Mutations in a nanobody modelled against a lasso peptide chaperone

The nanobody covered a surface where the β-strands of the target meet two helices, a largely aromatic and aliphatic patch bordered by glutamates. The target was a PqqD family chaperone of lasso peptide biosynthesis from Metabacillus fastidiosus. Every structure and effect described here was computed, and none was confirmed by experiment.

Target sequence: MEQILELPLNTQIVRSEGFVASDMDGEKVMMSIANGKYYNLGETGGVIWDFLQSPVSINQIVTKLMSEYDVEERVCREEVLSFLVLLYKEGLVKTNQKEDR

Starting nanobody: QVQLQESGGGSVQPGGSLTLSCAASGYSIVFFNMGWFRQAPGKENEGVAAITADGDTTTYADSVKGRFTISRDNAKDTVYLRMNSLKPEDTAIYYCASRNLIDRRPGEYKYWGQGTQVTVSS

Modelled complex:
């Protein structure tokens, strides 16, 4: 395995352009305009996607989710981080910090 | 909506090996936690193995630990169950199932495949 991708907790993250989103039965469904690949982010993932309209940090996302859901902070933080890393690897989000590519 | 299709089932002698595959279509599995379940005739459905969306965490039923390995290949939208040292009690229909990585409602696997039969007998 090559380098492990990491996102510092105060990194600002915003959604990338080039995707079309729609709500289907409470779940966020996404399509890449470039290659037509489809994603289902689910209900909570859709909430996070909506937060990403503007640059936000991991801490801000966790704070927002904890205000809306009954969840332990550590579990929420771990799942949000995992989700954001996967979004980044798929090109669905970008950061305001330069990273080795 | 994600569609899951299992394959790789069949008949094998005790001590044998099989690898099950679960191919997903419709949506990428990248944001799904994935699991394998099984149901023997007359018994309740039981969880066999699970793997998180990022692949970092796997869990297994005690009855299969050390013998079964779950893995995933997100680029191929496929989940695998490598089954070694098979026993007659592993005979069942095996199902692939998924749930979204981040979902704060009570966790129940939402999307299910149709199943593949595994038979371990002499």
């Amino acid at each position: 395995m090559e380098q492990i991708l990491e996102l510092p907790l105060n990194t600002q993250i915003v959604r990338s352009e080039g995707f079309v989103a729609s709500d289907m039965d409470g779940e966020k469904v996404m399509m890449s305009i470039a290659n037509g690949k489809y994603y289902n982010l689910g209900e909570t993932g859709g909430v996070i996607w909506d937060f990403l309209q503007s640059p936000v940090s991991i801490n801000q996302i966790v704070t927002k989710l904890m205000s809306e859901y009954d969840v332990e902070e550590r579990v929420c933080r771990e799942e949000v981080l995992s989700f954001l890393v996967l979004l980044y690897k798929e090109g669905l989000v970008k950061t305001n910090q330069k990273e080795d590519r | 909506q994600v569609q899951l299709q299992e394959s790789g089932g069949g008949s094998v002698q005790p001590g044998g090996s099989l690898t099950l595959s679960c191919a997903a279509s419709g949506y990428s599995i990248v944001f799904f936690n994935m699991g394998w379940f099984r149901q023997a005739p007359g018994k309740e459905n039981e969880g066999v193995a699970a793997i998180t969306a990022d692949g970092d965490t796997t869990t297994y039923a005690d009855s299969v630990k050390g013998r079964f390995t779950i893995s995933r290949d997100n680029a191929k939208d496929t989940v695998y169950l490598r089954m070694n040292s098979l026993k007659p009690e592993d005979t069942a229909i095996y199902y692939c199932a998924s749930r979204n990585l981040i979902d704060r409602r009570p966790g129940e696997y939402k999307y299910w495949g149709q199943g593949t039969q595994v038979t371990v007998s002499s």

Numbering is sequential along each chain and follows no antibody scheme. In the starting model, nanobody CDR1 lay along target strand residues Y38 to N40, CDR2 approached helix residue S82, and CDR3 reached toward T44 and E79. Each variant was made from, and compared with, the template, meaning the best design up to that point. All mutations were in the nanobody.

(1) Y27→F/A53→L/I102→L altered all three loops. In CDR1, Y27 had rested on target V29, Y38, Y39 and N40; A53 in CDR2 had grazed L86; and I102 in CDR3 had contacted T44, E79, V80 and F83. The variant scored below the template. L53 reached target S82, F83 and L86, but F27 kept only N40, and L102 traded V80 and F83 for L65 and C76. Poorer coverage of the strands may have mattered, although no mutation was isolated.

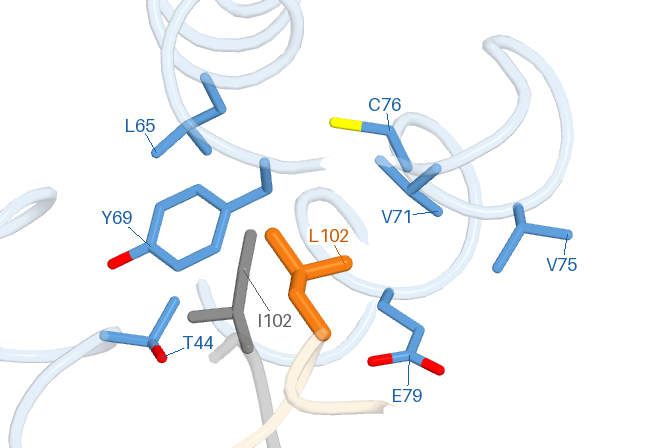
I102→L near target T44, L65, C76 and E79, with the old binder laid onto the new pose, the old side chain gray, the new one orange and target residues blue. These views use one predicted model apiece and draw its polar contacts as dashes; the text goes by what most predictions agree on, which may be fewer bonds.

(2) K110→Y replaced a CDR3 lysine that formed a salt bridge with target E27. Predicted binding was essentially unchanged, and the template was retained. Y110 found no stable partner, which suggested that the salt bridge had contributed little, as is common for exposed charge pairs.

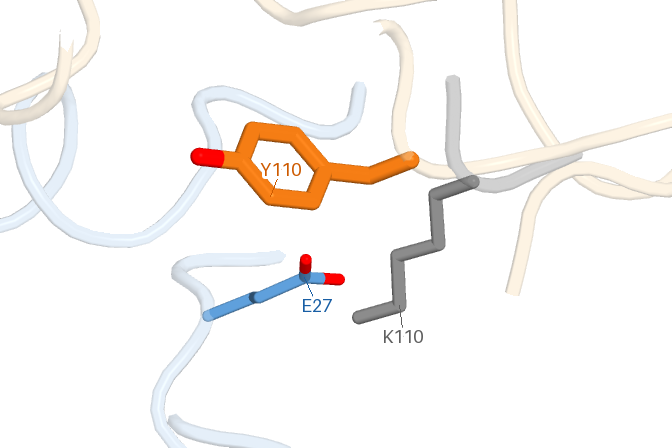
K110→Y beside target E27.

(3) F31→W enlarged the CDR1 ring that sat in a hydrophobic pocket formed by target Y39, L41, F83, L86, L87 and L92. The mutation was predicted to diminish binding. W31 kept those partners, reached E90 and hydrogen-bonded to the backbone of N40. The added contacts did not explain the loss, though the larger ring may have strained the fit.

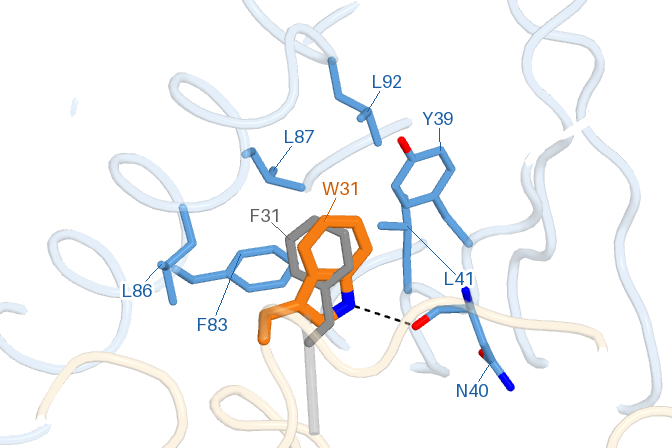
F31→W among target Y39, L41, F83, L86, L87 and L92.

(4) Y27→W changed the aromatic residue lying across target V29, Y38, Y39 and N40. Predicted binding was improved, and the variant became the template. W27 touched the same residues, while nanobody G26 gained a backbone hydrogen bond with target Y38, Q1 a hydrogen bond with N40, and framework D77 a salt bridge with K37. The broader ring probably seated CDR1 better along the strand, outweighing losses elsewhere such as the bond from nanobody D54 to target S82.

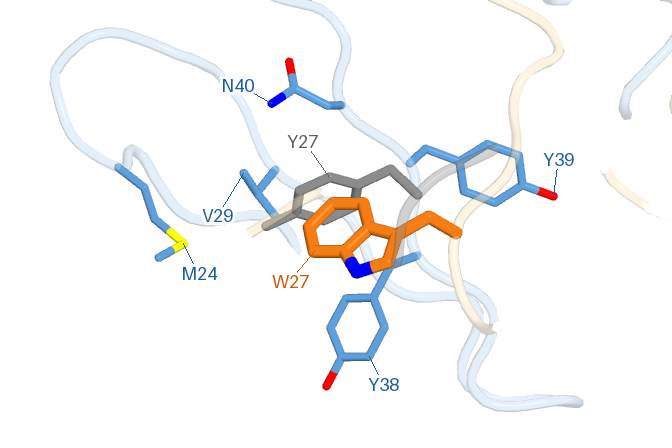
Y27→W against target V29, Y38, Y39 and N40.

(5) I102→S/R104→I/K110→R were combined in CDR3, where I102 had lain against target T44, E79, V80 and F83, R104 against Y69, and K110 against E27. The result was a predicted loss. S102 hydrogen-bonded to the backbone of target L41 but left E79, V80 and F83, I104 only brushed T44, and R110 preserved the salt bridge. Removing hydrophobic bulk from between the helices was a plausible but unseparated cause.

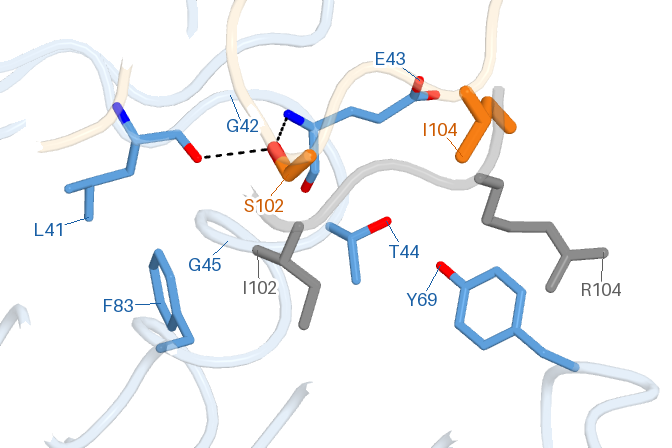
I102→S/R104→I near target L41, T44, Y69 and F83.

(6) R104→F exchanged the arginine resting on target Y69 for an aromatic residue. The variant scored level with the template and was not adopted. F104 settled among target T44, L65, Y69, V71, C76 and E79, and its backbone hydrogen-bonded to T44. This largely nonpolar hollow suited a phenyl ring chemically, and the contacts left the absence of a gain unexplained.

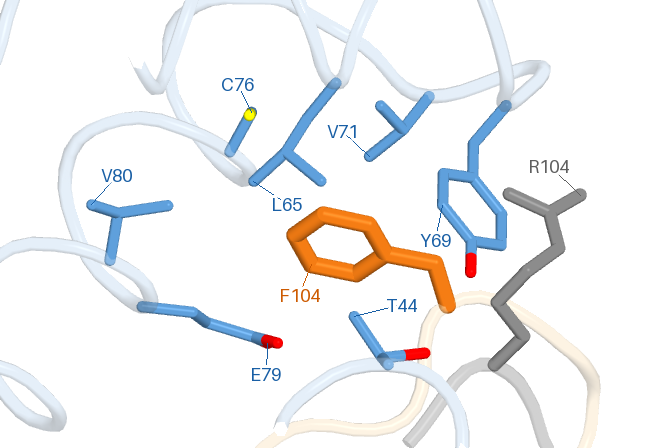
R104→F among target T44, L65, Y69, V71, C76 and E79.

(7) S28→T added a methyl group to a CDR1 residue that touched target K37 and Y39 and paired with Y38 through its backbone. Predicted binding was sharply reduced. T28 kept the pairing but no longer touched K37, and both the G26 bond to target Y38 and the D77 salt bridge to target K37 disappeared. A β-branched side chain may have been too bulky for this close approach to the strand.

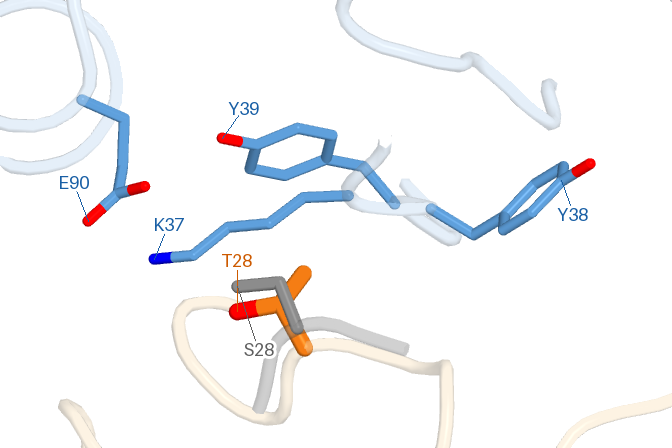
S28→T beside target K37, Y38, Y39 and E90.

(8) R104→A truncated the arginine that lay on target Y69. There was no appreciable change in predicted binding, so the template stood. A104 still touched Y69 and made a backbone hydrogen bond to T44. With arginine, phenylalanine and alanine performing alike, this template appeared to depend little on the side chain at 104.

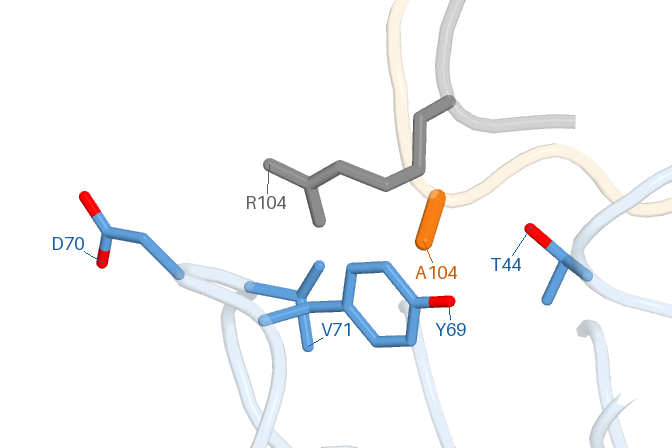
R104→A near target T44, Y69 and V71.

(9) V30→Y/D54→Y/I102→V again involved each loop. V30 had contacted target L86, D54 had lightly touched S82 and L86, and I102 had lain against T44, E79, V80 and F83. Together the mutations were predicted to diminish binding. Y30 spread over target Y39, L86 and E90, Y54 covered S82, V85 and L86, and V102 exchanged V80 for I48. Nanobody Q1, G26 and S28 each lost a contact with the strand, perhaps because CDR1 was displaced, but no single mutation could be blamed.

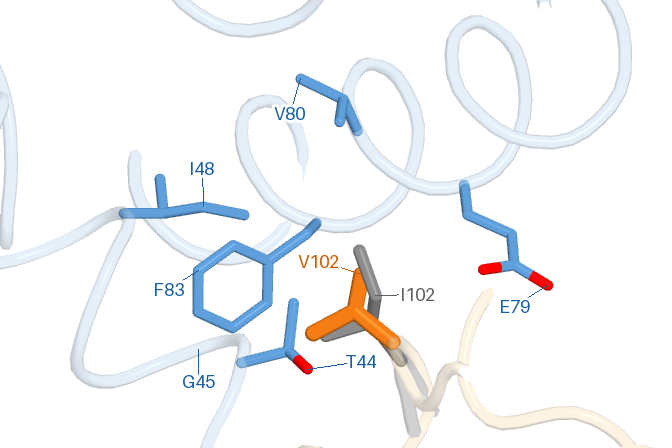
I102→V among target T44, I48, E79, V80 and F83.

(10) A53→D put a charge in CDR2, where alanine had grazed target L86. This variant scored below the template. D53 also made only slight contact with L86, and nanobody L101 lost its hold on target F83. A carboxylate beside a leucine, with no compensating partner, was probably unfavorable.

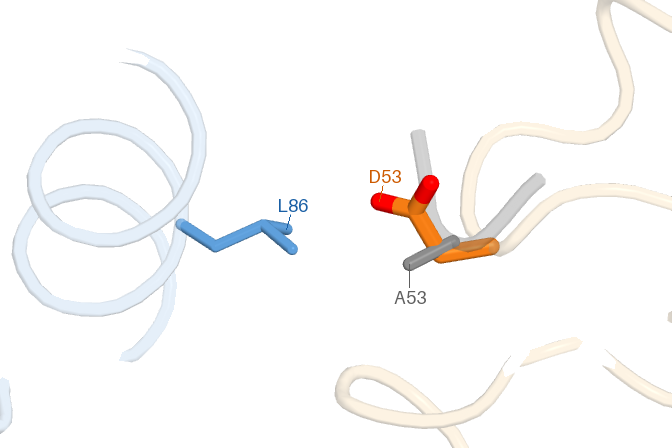
A53→D beside target L86.

(11) W27→V removed the ring that covered target V29, Y38, Y39 and N40. Predicted binding was reduced. V27 fell short of V29, and the hydrogen bonds from nanobody Q1 and G26 that had arrived with tryptophan were lost. This supported the inference that a broad ring at 27 held CDR1 against the strand.

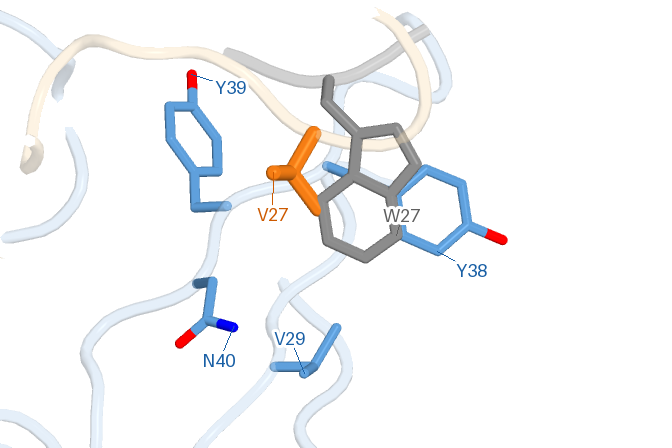
W27→V against target V29, Y38, Y39 and N40.

(12) D54→Y was made alone, replacing the CDR2 aspartate that barely reached target S82 and L86. It gave a predicted gain and was carried forward with W27. Y54 lay on S82, V85 and L86, where a ring presumably buried the nonpolar helix face better than a carboxylate could. The loss in variant 9 therefore probably arose from the mutations at 30 or 102, or from the combination.

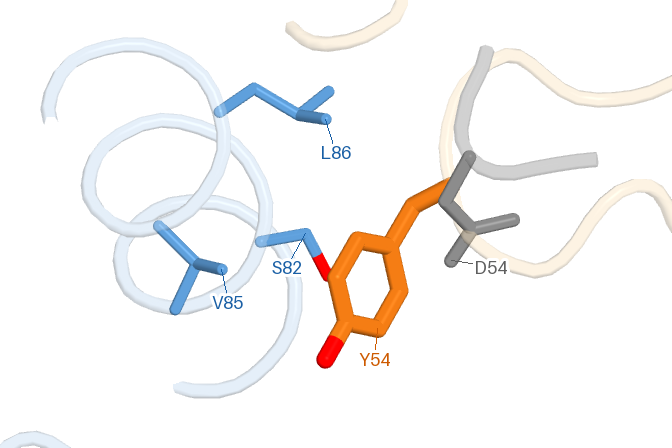
D54→Y against target S82, V85 and L86.

(13) L101→A shortened a CDR3 leucine that contacted target S82, F83 and L86. Predicted binding stayed about the same, as did the template. A101 merely brushed target E79, so the leucine appeared dispensable, perhaps because nanobody F31, Y54 and I102 still covered the same helix.

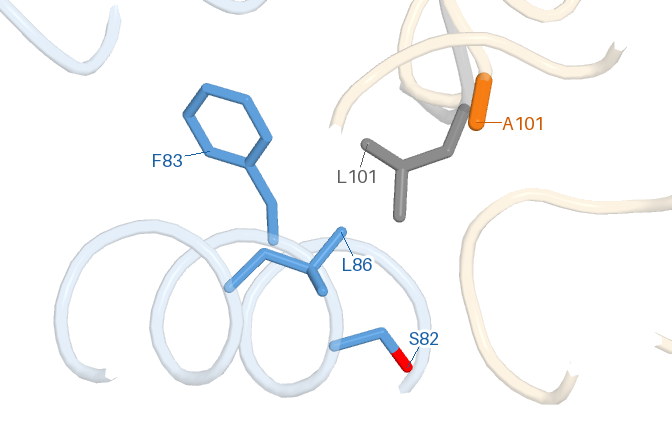
L101→A near target S82, F83 and L86.

(14) F31→P replaced the ring enclosed by target Y39, L41, F83, L86 and L87. The variant scored far below the template. P31 made only glancing contact with N40 and F83, and nanobody Q1 and V2 came away from target N40. The vacated pocket was the likely cause, and proline may also have distorted the loop.

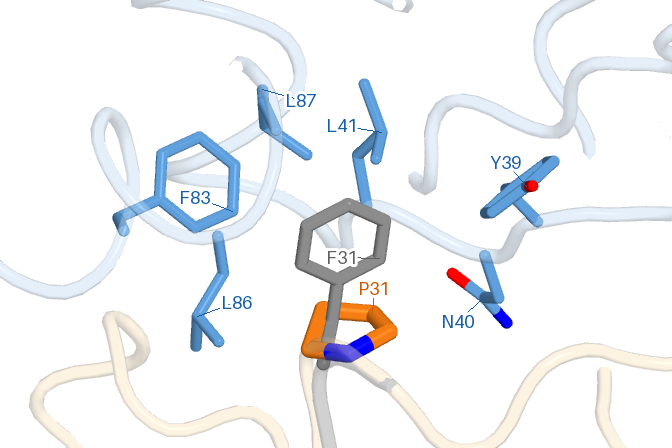
F31→P at the pocket of target Y39, L41, F83, L86 and L87.

(15) V30→L/F31→R/Y54→F changed three residues that all touched target L86, including F31 in the pocket and Y54 on S82 and V85. A large predicted loss followed. The complex could not be modelled with confidence, so no new contacts were assigned. A charge in the hydrophobic pocket was the most plausible cause, although the other mutations could have contributed.

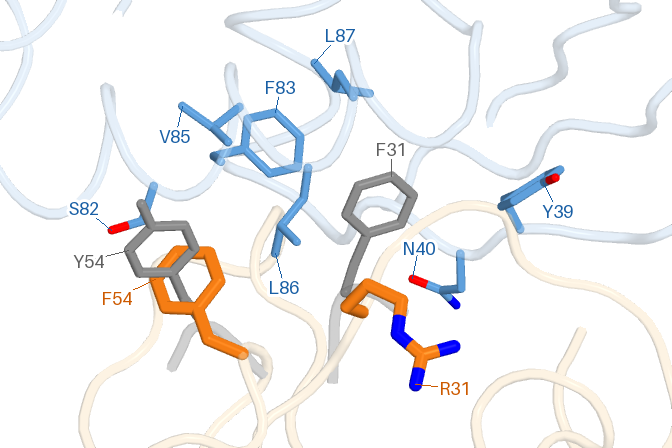
F31→R/Y54→F near target Y39, S82, F83, V85 and L86, with the variant laid onto the earlier design's pose.

(16) F31→W was repeated on the template carrying W27 and Y54, in which F31 contacted target Y39, L41, F83, L86 and L87. Predicted binding was greatly reduced. W31 additionally reached E90 and L92, but the nanobody shifted on the target, and its Q1, V2 and G26 lost their strand contacts. The pocket seemed to admit the larger ring only at the expense of the surrounding interface.

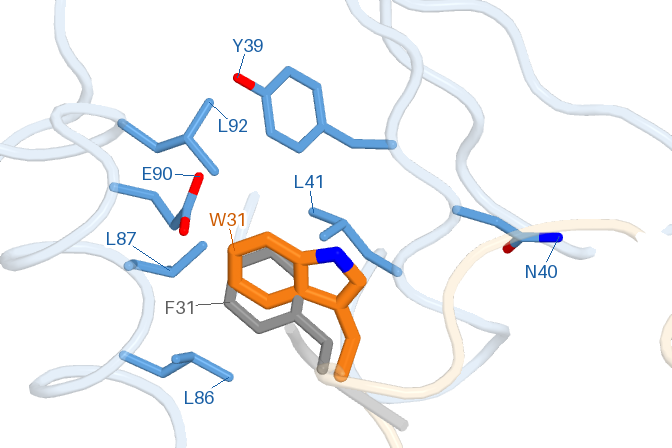
F31→W among target Y39, L41, L86, L87, E90 and L92.

(17) D56→G/L101→A/R104→F spanned CDR2 and CDR3. D56 had made no lasting target contact, L101 had lain on target S82, F83 and L86, and R104 had touched Y69 and formed a salt bridge with E43. The combination was predicted to boost binding and became the template. G56 remained out of contact, A101 grazed E79 and L86, and F104 again occupied the hollow at L65, Y69, V71 and C76. Both CDR3 mutations had been neutral singly, and D56→G was never tried alone. Cooperation within CDR3 or removal of an acid near an acidic target might explain the gain.

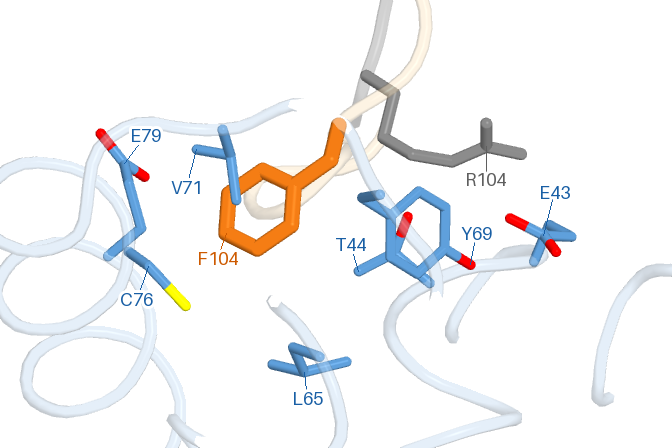
R104→F among target E43, T44, L65, Y69, V71, C76 and E79.

(18) F31→Y added a hydroxyl to the ring surrounded by target Y39, L41, F83, L86, L87 and L92. The variant scored far below the template. Y31 lost F83 and touched E90 instead, suggesting that the hydroxyl was poorly accommodated and moved the ring within the pocket.

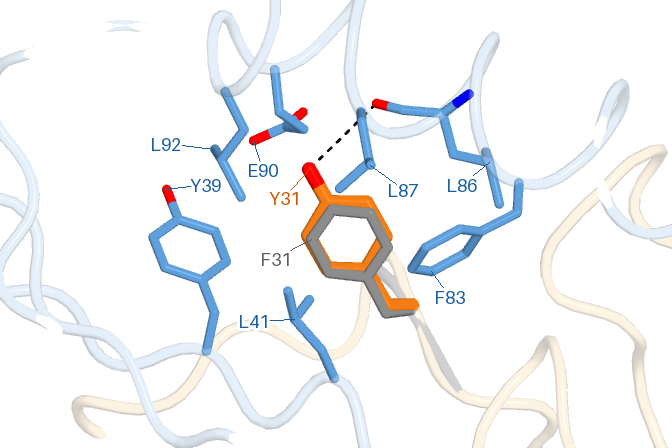
F31→Y among target Y39, L41, F83, L86, L87, E90 and L92.

Variant 17 was the best design overall. It carried Y27→W/D54→Y/D56→G/L101→A/R104→F, had a confidently modelled interface and scored far above the starting nanobody.

Final nanobody: QVQLQESGGGSVQPGGSLTLSCAASGWSIVFFNMGWFRQAPGKENEGVAAITAYGGTTTYADSVKGRFTISRDNAKDTVYLRMNSLKPEDTAIYYCASRNAIDFRPGEYKYWGQGTQVTVSS

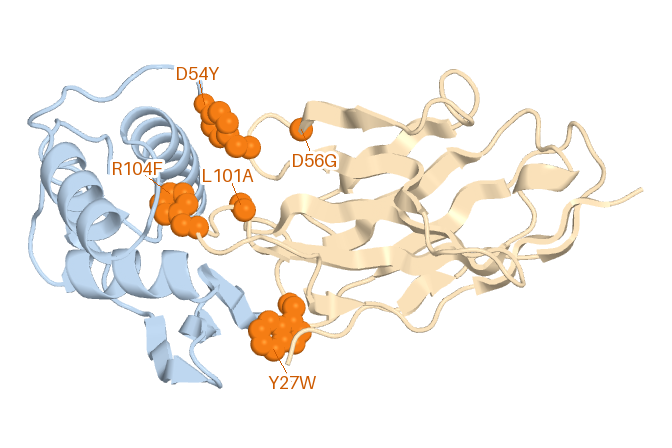
The final complex, with the target pale blue, the nanobody pale orange and the side chains that differ from the start as orange spheres.

The predictions favored an interface carried by well-fitted aromatic residues. The target pocket of Y39, L41, F83, L86, L87 and L92 preferred phenylalanine at nanobody position 31 to every alternative tried. The target strands around V29 and Y38 favored tryptophan at 27 and a small serine at 28, with backbone pairing to Y38, and the helix face at S82, V85 and L86 favored tyrosine at 54. Isoleucine at 102 was best retained against target T44, V80 and F83, although it was only changed alongside other residues. Phenylalanine at 104 accompanied a predicted gain only together with G56 and A101, while the leucine at 101 and the salt bridge from 110 appeared dispensable. The predictions argued against a larger, more polar or nonaromatic residue at 31, branching at 28, a small residue at 27 and an acid at 53 beside target L86.